The target is an Hpt domain-containing protein from Spirochaetales.

Target sequence: MEKHTLNIENGLEMMGGDSELYCELIEEFLNTGDINIEELTNLAKTNNYEKAASKVHRIKGSSAAIGGERLQEICAQAEAIFRRKTDGDPIILLPEIDKRYKEFVAELKKALEKLK

Starting nanobody, numbered sequentially along the chain: QVQLQESGGGLVQAGGSLRLSCAASGTGFKILAMGWYRQAPGKERELVASIYSGGRTKYADSVKGRFTISRDNAKNTVYLQMNSLKPEDTAVYYCAVTVVFDDEDWRLISYWGQGTQVTVSS

Backbone model:
């Protein structure tokens, strides 16, 4: 089953079908600002993995709550590496996280236009 | 955690008015929606009115023109002004508040009040 940039049906279902509430949640997410990929990269390069893990965890959680499956997936992979639960170089994932975040934001803005 | 303090309600004659209030207290959250649901004996709980953080409101058809929802953002308090009350408005009214927490997990949680009885006699 393919992961969606934004799964509106699932996001609405999690809100009990309340499209007004879903729109308010999307607006709150957009108001919290952009991912700071430069900061994440610096944390990873200076071996501050615990702080990097905390930041991607929050992105993972917020994207999951709204229906951002692709962003959730890549953030979960990065978090596991930062927490040393899986092997790998998390810096390699950061450009993809940034790309999926921007795609997610674009889809969220389109969703607001449709649902308002 | 969010704590809700409900007030208002009681017994009133048909045609009368009541004002419900619900105050949310706590820290570390943003309120996305506040409102009331009601449940009459033998019926399912239904939406009465909601007010959203963007200012939009929503009303059940049965209360439009008679009930007004409003809020005081400084007090995190929502009010339901109920005018022209009818016996069919008799129910337990539950305050509902939906918040997003900005802690380590970005959590969306709905809180429910204990309910207040509104009884409208003919």
């Amino acid at each position: 089953m393919e992961k969606h940039t934004l799964n509106i049906e699932n996001g609405l279902e999690m809100m009990g079908g309340d499209s007004e509430l879903y729109c308010e949640l999307i607006e709150e997410f957009l108001n919290t600002g952009d991912i700071n990929i430069e900061e994440l990269t610096n944390l990873a390069k200076t071996n501050n993995y615990e702080k990097a893990a905390s930041k991607v965890h929050r992105i993972k959680g917020s994207s999951a709550a709204i229906g951002g499956e692709r962003l959730q997936e890549i953030c979960a992979q990065a978090e596991a590496i930062f927490r040393r639960k899986t092997d790998g170089d998390p810096i390699i994932l950061l450009p993809e996280i940034d790309k999926r975040y921007k795609e997610f934001v674009a889809e969220l803005k389109k969703a607001l236009e449709k649902l308002k | 955690q969010v704590q809700l303090q409900e007030s208002g309600g009681g017994l009133v004659q048909a045609g009368g008015s009541l004002r419900l209030s619900c105050a949310a207290s706590g820290t570390g959250f943003k309120i996305l929606a506040m409102g009331w649901y009601r449940q009459a004996p033998g019926k399912e709980r239904e939406l009465v009115a909601s007010i959203y953080s963007g200012g939009r409101t929503k009303y059940a058809d049965s209360v439009k023109g008679r009930f007004t929802i409003s809020r005081d953002n400084a007090k995190n308090t929502v009010y339901l002004q109920m005018n022209s009350l009818k016996p069919e408005d008799t129910a337990v009214y539950y305050c509902a508040v939906t918040v997003v927490f900005d802690d380590e997990d970005w959590r969306l949680i709905s809180y429910w009040g204990q309910g207040t009885q509104v009884t409208v006699s003919s």

Nothing here is measured in the lab: every structure and outcome is a computed prediction.

## Trial 1

With E104L and D105G in CDR3, the modelled interaction gets much weaker. In the starting design, binder Glu104 only grazes target His57 and Arg58, while binder Asp105 hydrogen-bonds to His57. Glycine cannot supply that side-chain bond, but the variant has no reliable pose to confirm the cause. The starting design remains the current lead.

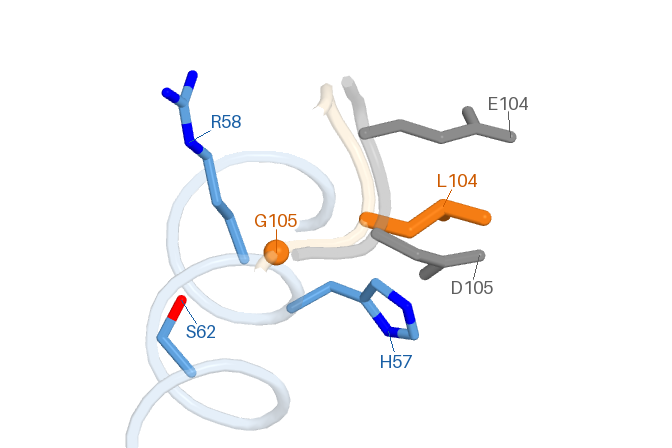
E104L and D105G near target His57, Arg58 and Ser62, with old side chains gray, new ones orange and target residues blue. Each close-up shows one of several predicted models, with close polar atoms joined by dashes; the text goes by what most predictions agree on, which may be fewer bonds.

## Trial 2

G54S and R56S in CDR2, with E104L in CDR3, give a poorer predicted binder. Binder Ser54 adds a hydrogen bond to target Glu24, and binder Leu104 rests against the target's own Ser54 and makes a backbone bond to its His57. However, binder Arg56 gives up its salt bridge to Glu24, a loss that may outweigh those gains. Nothing is kept.

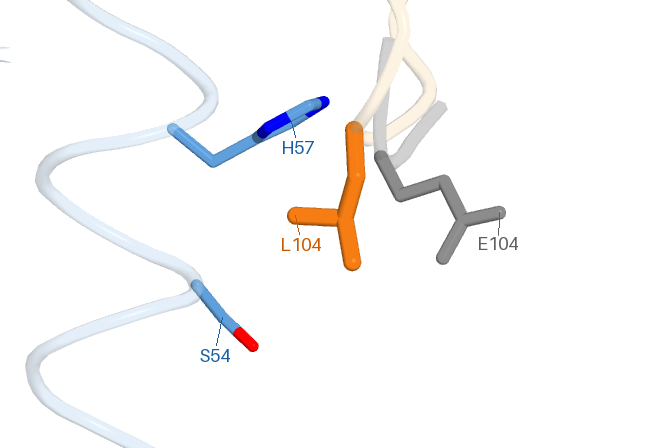
E104L beside target Ser54 and His57.

## Trial 3

The calculation strongly disfavors K30H (CDR1), Y52N (CDR2) and D102W (CDR3) together. In the current lead, binder Lys30 pairs with target Glu28, binder Tyr52 covers the target's Asp18 to Glu24 stretch, and binder Asp102 makes a backbone bond to target Arg58. With all three replaced, the pose is too uncertain to assign blame.

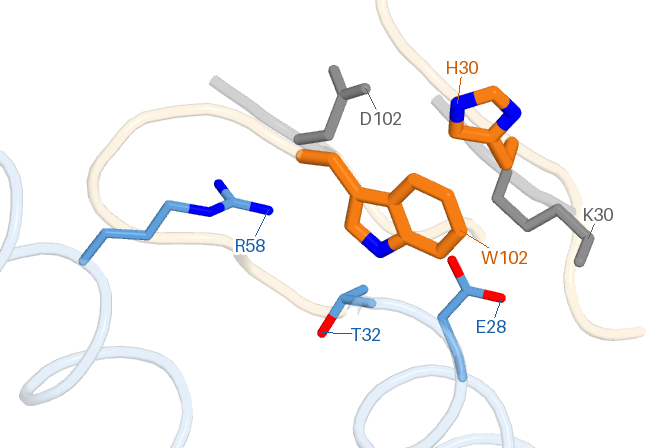
D102W and K30H laid onto the earlier design's pose, with target Glu28, Thr32 and Arg58.

## Trial 4

G54S in CDR2 plus L108V in CDR3 comes out ahead in the prediction. Binder Ser54 keeps glycine's backbone bond to target Glu24 and adds another hydrogen bond, as suits a hydroxyl beside a carboxylate. Binder Val108, though smaller than leucine, still reaches target Met15 and Leu25. Their contributions cannot be separated, and both enter the current lead.

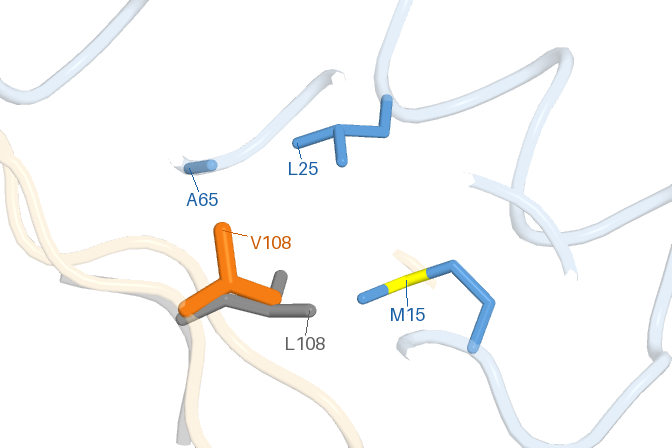
L108V with target Met15, Leu25 and Ala65.

## Trial 5

D103G and S110R, both in CDR3, are predicted to be harmless but no real help. Binder Asp103 by now only brushes target Arg58, whereas glycine makes a backbone hydrogen bond to it. Binder Ser110 has no steady partner, and arginine there just skims target Leu21. The current lead stands.

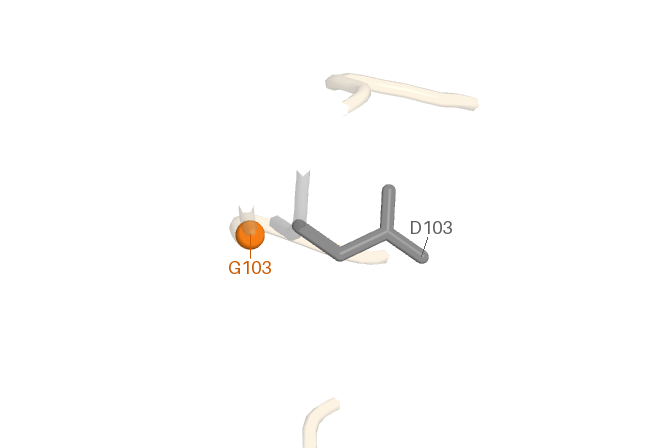
D103G, with no target residue close enough to be drawn.

## Trial 6

Combining L32F (CDR1), Y52F (CDR2) and T98E (CDR3) yields a far poorer predicted binder. All three original side chains lie against target Leu21. The substitutions add bulk, remove the hydroxyl suited to bonding target Asp18, and bring a charge to a hydrophobic patch. Any of these could hurt, but no trustworthy pose emerges, and the variant is dropped.

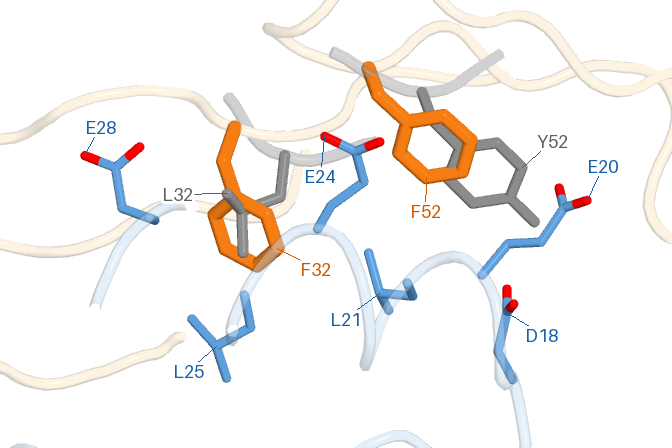
Y52F and L32F with target Asp18, Glu20, Leu21, Glu24, Leu25 and Glu28.

## Trial 7

The modelled interaction gets stronger with A33G in CDR1 and D103G and D105E in CDR3. The longer binder Glu105 retains the hydrogen bond to target His57 and now also lies against it. Binder Gly103 bonds through its backbone to target Arg58, while binder Gly33, like alanine, hardly reaches target Leu21.

Elsewhere, binder Lys58 gains a salt bridge to target Asp18, and binder Leu32 slips off Leu21. D103G brought no net gain in trial 5, so Glu105 is a plausible contributor, though not isolated. All three are carried forward.

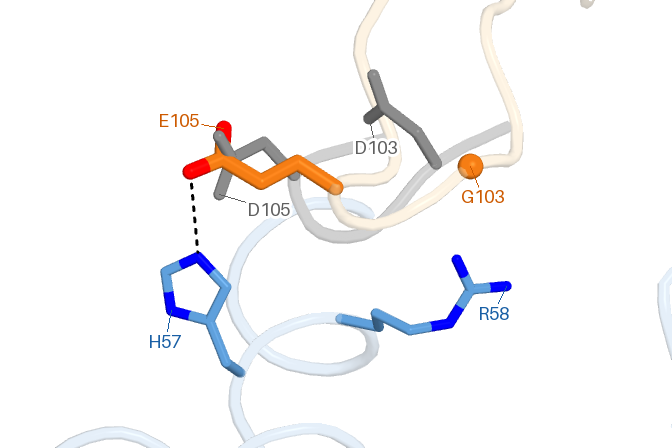
D105E and D103G beside target His57 and Arg58.

## Trial 8

Y52N and R56H in CDR2 come out far behind in the prediction. Binder Tyr52 hydrogen-bonds to target Asp18 and spreads over Glu20, Leu21 and Glu24; asparagine touches only Glu24. Binder Arg56 forms salt bridges to Glu20 and Glu24, whereas the shorter, mostly neutral histidine manages only a hydrogen bond to Glu20. Binder Ser54 also loses its backbone bond to Glu24, and binder Val108 leaves target Met15. This acidic patch seems to need both ring coverage and positive charge, and neither substitution is kept.

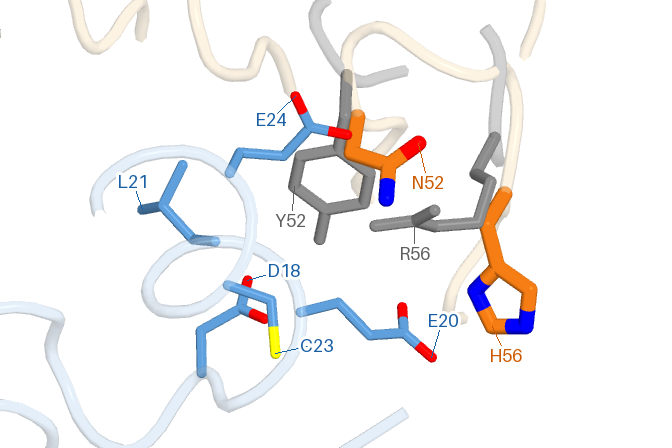
Y52N and R56H with target Asp18, Glu20, Leu21, Cys23 and Glu24.

## Trial 9

Together, Y52F and R56W in CDR2 and G103V in CDR3 are predicted to be very harmful. Binder Phe52 preserves most of the ring's packing but releases target Asp18. Binder Trp56 forfeits the salt bridges, and binder Val103 loses the backbone bond to target Arg58. Binder Lys58 picks up target Glu20, apparently too little to replace the lost polar contacts. The current lead is unchanged.

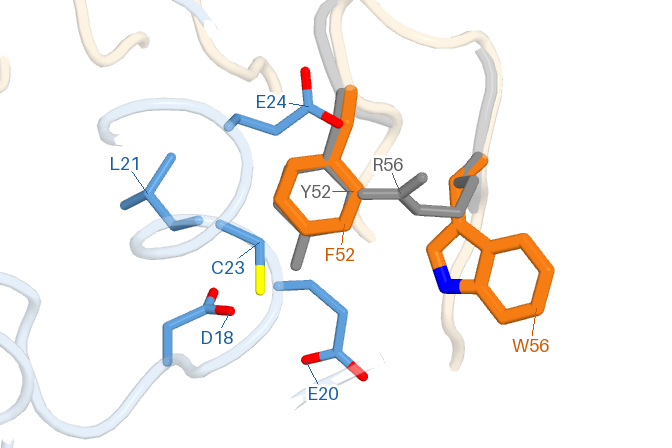
Y52F and R56W with target Asp18, Glu20, Leu21, Cys23 and Glu24.

## Trial 10

T98V with W106F, both in CDR3, is disfavored by the calculation and not kept. Binder Val98 sits on target Leu21 just as threonine does. Binder Trp106 spans target Leu25, Phe29, Ser62, Ala65 and Ile66; phenylalanine gains Gly61 but loses Phe29 and Ile66. The smaller ring probably underfills this largely hydrophobic pocket.

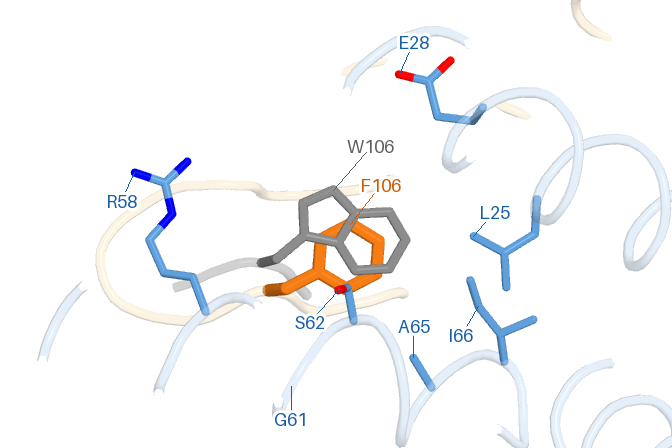
W106F among target Leu25, Glu28, Arg58, Gly61, Ser62, Ala65 and Ile66.

## Trial 11

L32I (CDR1), S54N (CDR2) and I109A (CDR3) make a better predicted binder. Binder Leu32 touches target Leu25 and Glu28, whereas isoleucine settles on Leu21, Glu24 and Leu25, covering more of the hydrophobic patch. Binder Asn54 keeps serine's hydrogen bonds to Glu24 and adds packing. Binder residue 109 has no steady contact in either form.

Binder Val100 and Trp106 gain contact with Glu28, and Trp106 with target Arg58, while binder Tyr52 and Arg56 let go of Glu24. The gain belongs to the set, which joins the current lead.

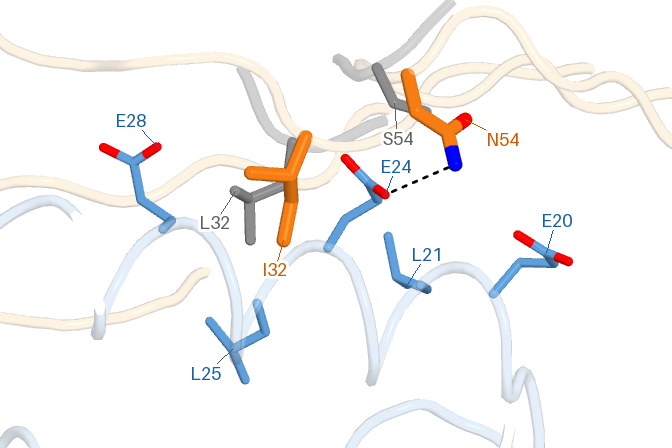
L32I and S54N with target Glu20, Leu21, Glu24, Leu25 and Glu28.

## Trial 12

The modelled interaction gets far weaker with K30R (CDR1), N54S (CDR2) and W106F (CDR3). Binder Arg30 keeps the salt bridge to target Glu28, and binder Ser54 the hydrogen bonds to target Glu24, but each loses its packing. Binder Phe106 holds only target Leu25, Ser62 and Ala65. As in trial 10, it misses Phe29 and Ile66, which strengthens the suspicion that the pocket needs tryptophan. All three are discarded.

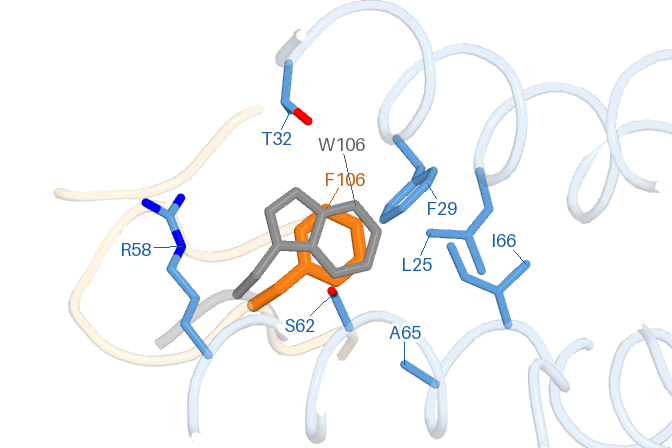
W106F among target Leu25, Phe29, Thr32, Arg58, Ser62, Ala65 and Ile66.

## Trial 13

N54D in CDR2, with D102E and E105Q in CDR3, falls behind the current lead in the prediction. Binder Asp54 trades hydrogen bonds to target Glu24 for a like-charge approach. Binder Asp102 now has a salt bridge to target Arg58; glutamate makes a backbone bond instead and reaches target Thr32 and the similarly charged Glu28. Binder Gln105 scarcely meets target His57. Repulsion and lost polar bonds are both likely costs.

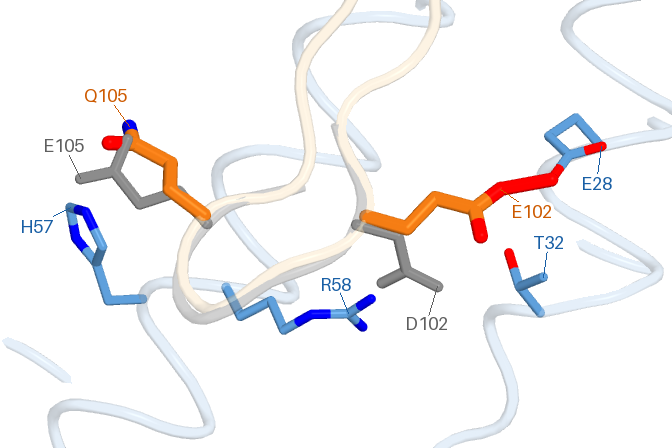
D102E and E105Q with target Glu28, Thr32, His57 and Arg58.

## Trial 14

Y52L in CDR2 plus G103P and W106P in CDR3 is heavily disfavored by the calculation. Binder Leu52 has no steady contact. Binder Pro103, lacking an amide hydrogen, loses the backbone bond to target Arg58, and binder Pro106 touches only Arg58 and Ser62. The pose shifts, and binder Ile32, Ser53 and Asn54 lose contacts with target Glu24, suggesting that the two rings help seat the whole nanobody. The current lead stays.

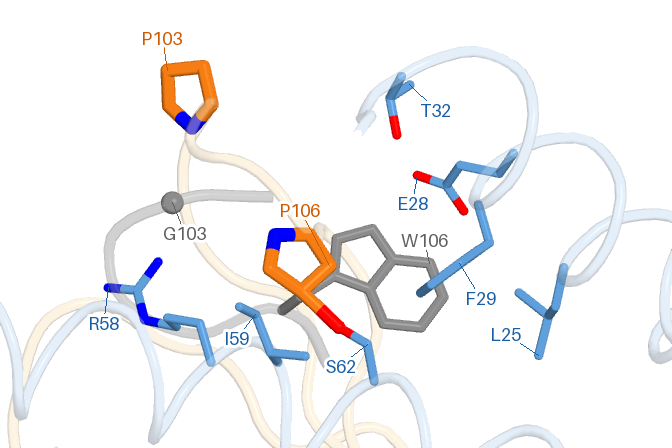
W106P and G103P with target Leu25, Glu28, Phe29, Thr32, Arg58, Ile59 and Ser62.

## Trial 15

Y52W in CDR2 and D102E in CDR3 are jointly predicted to be harmful and are not kept. Binder Trp52 reproduces tyrosine's contacts, including the hydrogen bond to target Asp18, although binder Lys58 loses its salt bridge there. Binder Glu102 again gives up the salt bridge to target Arg58 and approaches target Glu28, while binder Glu105 loses packing on target His57. The repeat of trial 13 points toward D102E, without clearing Y52W.

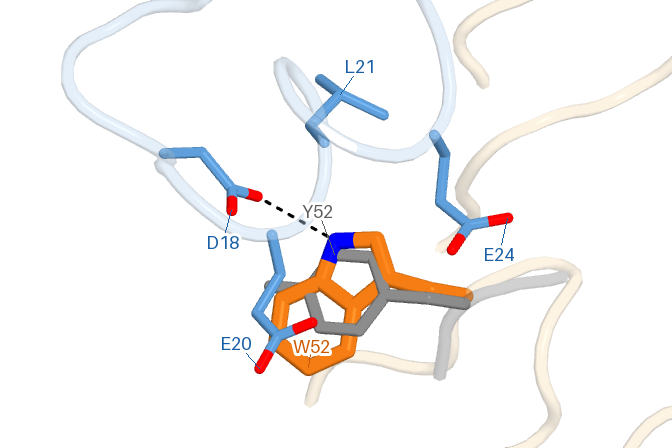
Y52W with target Asp18, Glu20, Leu21 and Glu24.

## Trial 16

D102S and G103Y in CDR3 leave the modelled interaction about the same, so the current lead is retained. Binder Ser102 replaces the salt bridge to target Arg58 with a backbone bond, and binder Tyr103 keeps glycine's backbone bond. The salt bridge thus looks dispensable here, so the trouble with Glu102 may be its approach to target Glu28.

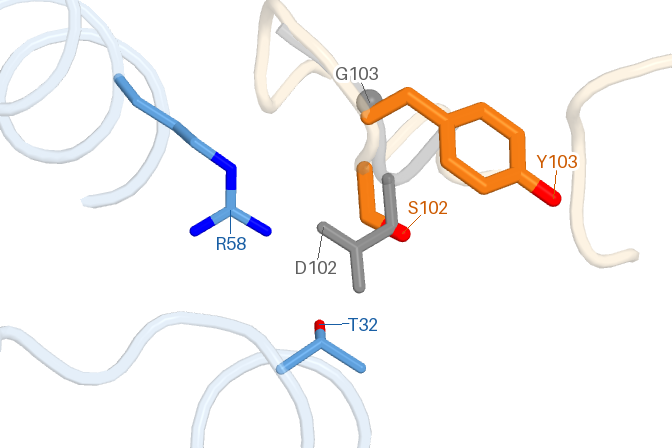
D102S and G103Y with target Thr32 and Arg58.

## The final design

The best design is that of trial 11, a far better predicted binder than the start, with a confidently modelled interface. It carries L32I, A33G, G54N, D103G, D105E, L108V and I109A.

Final sequence: QVQLQESGGGLVQAGGSLRLSCAASGTGFKIIGMGWYRQAPGKERELVASIYSNGRTKYADSVKGRFTISRDNAKNTVYLQMNSLKPEDTAVYYCAVTVVFDGEEWRVASYWGQGTQVTVSS

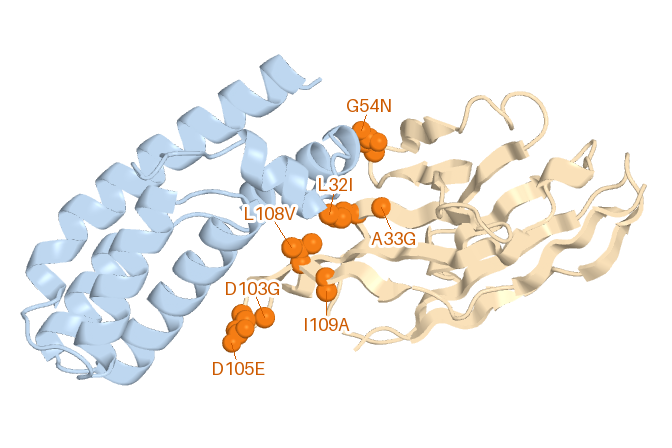
The final complex, target pale blue and binder pale orange, with side chains that differ from the start as orange spheres.

## What this target wants

Most substitutions came in groups, so these preferences are inferences. On the target's hydrophobic surface, the predictions favor binder Trp106 in the pocket lined by Leu25, Phe29, Ala65 and Ile66. Compact binder side chains complete the cover: Ile32 and Thr98 on target Leu21, and Val108 on target Met15 and Leu25.

For the target's acidic Asp18, Glu20, Glu24 and Glu28, they favor positive charge at binder Lys30, Arg56 and Lys58, a hydrogen-bonding ring at Tyr52, and neutral donors at Ser53 and Asn54. On the basic side, they favor binder Glu105 against target His57, with a short side chain at binder 102 and a backbone at 103 that can bond to target Arg58.

The predictions argue against shrinking the binder's rings at 52 and 106, removing its charge at 56, or placing acids at 54 or 102 where they crowd the target's glutamates.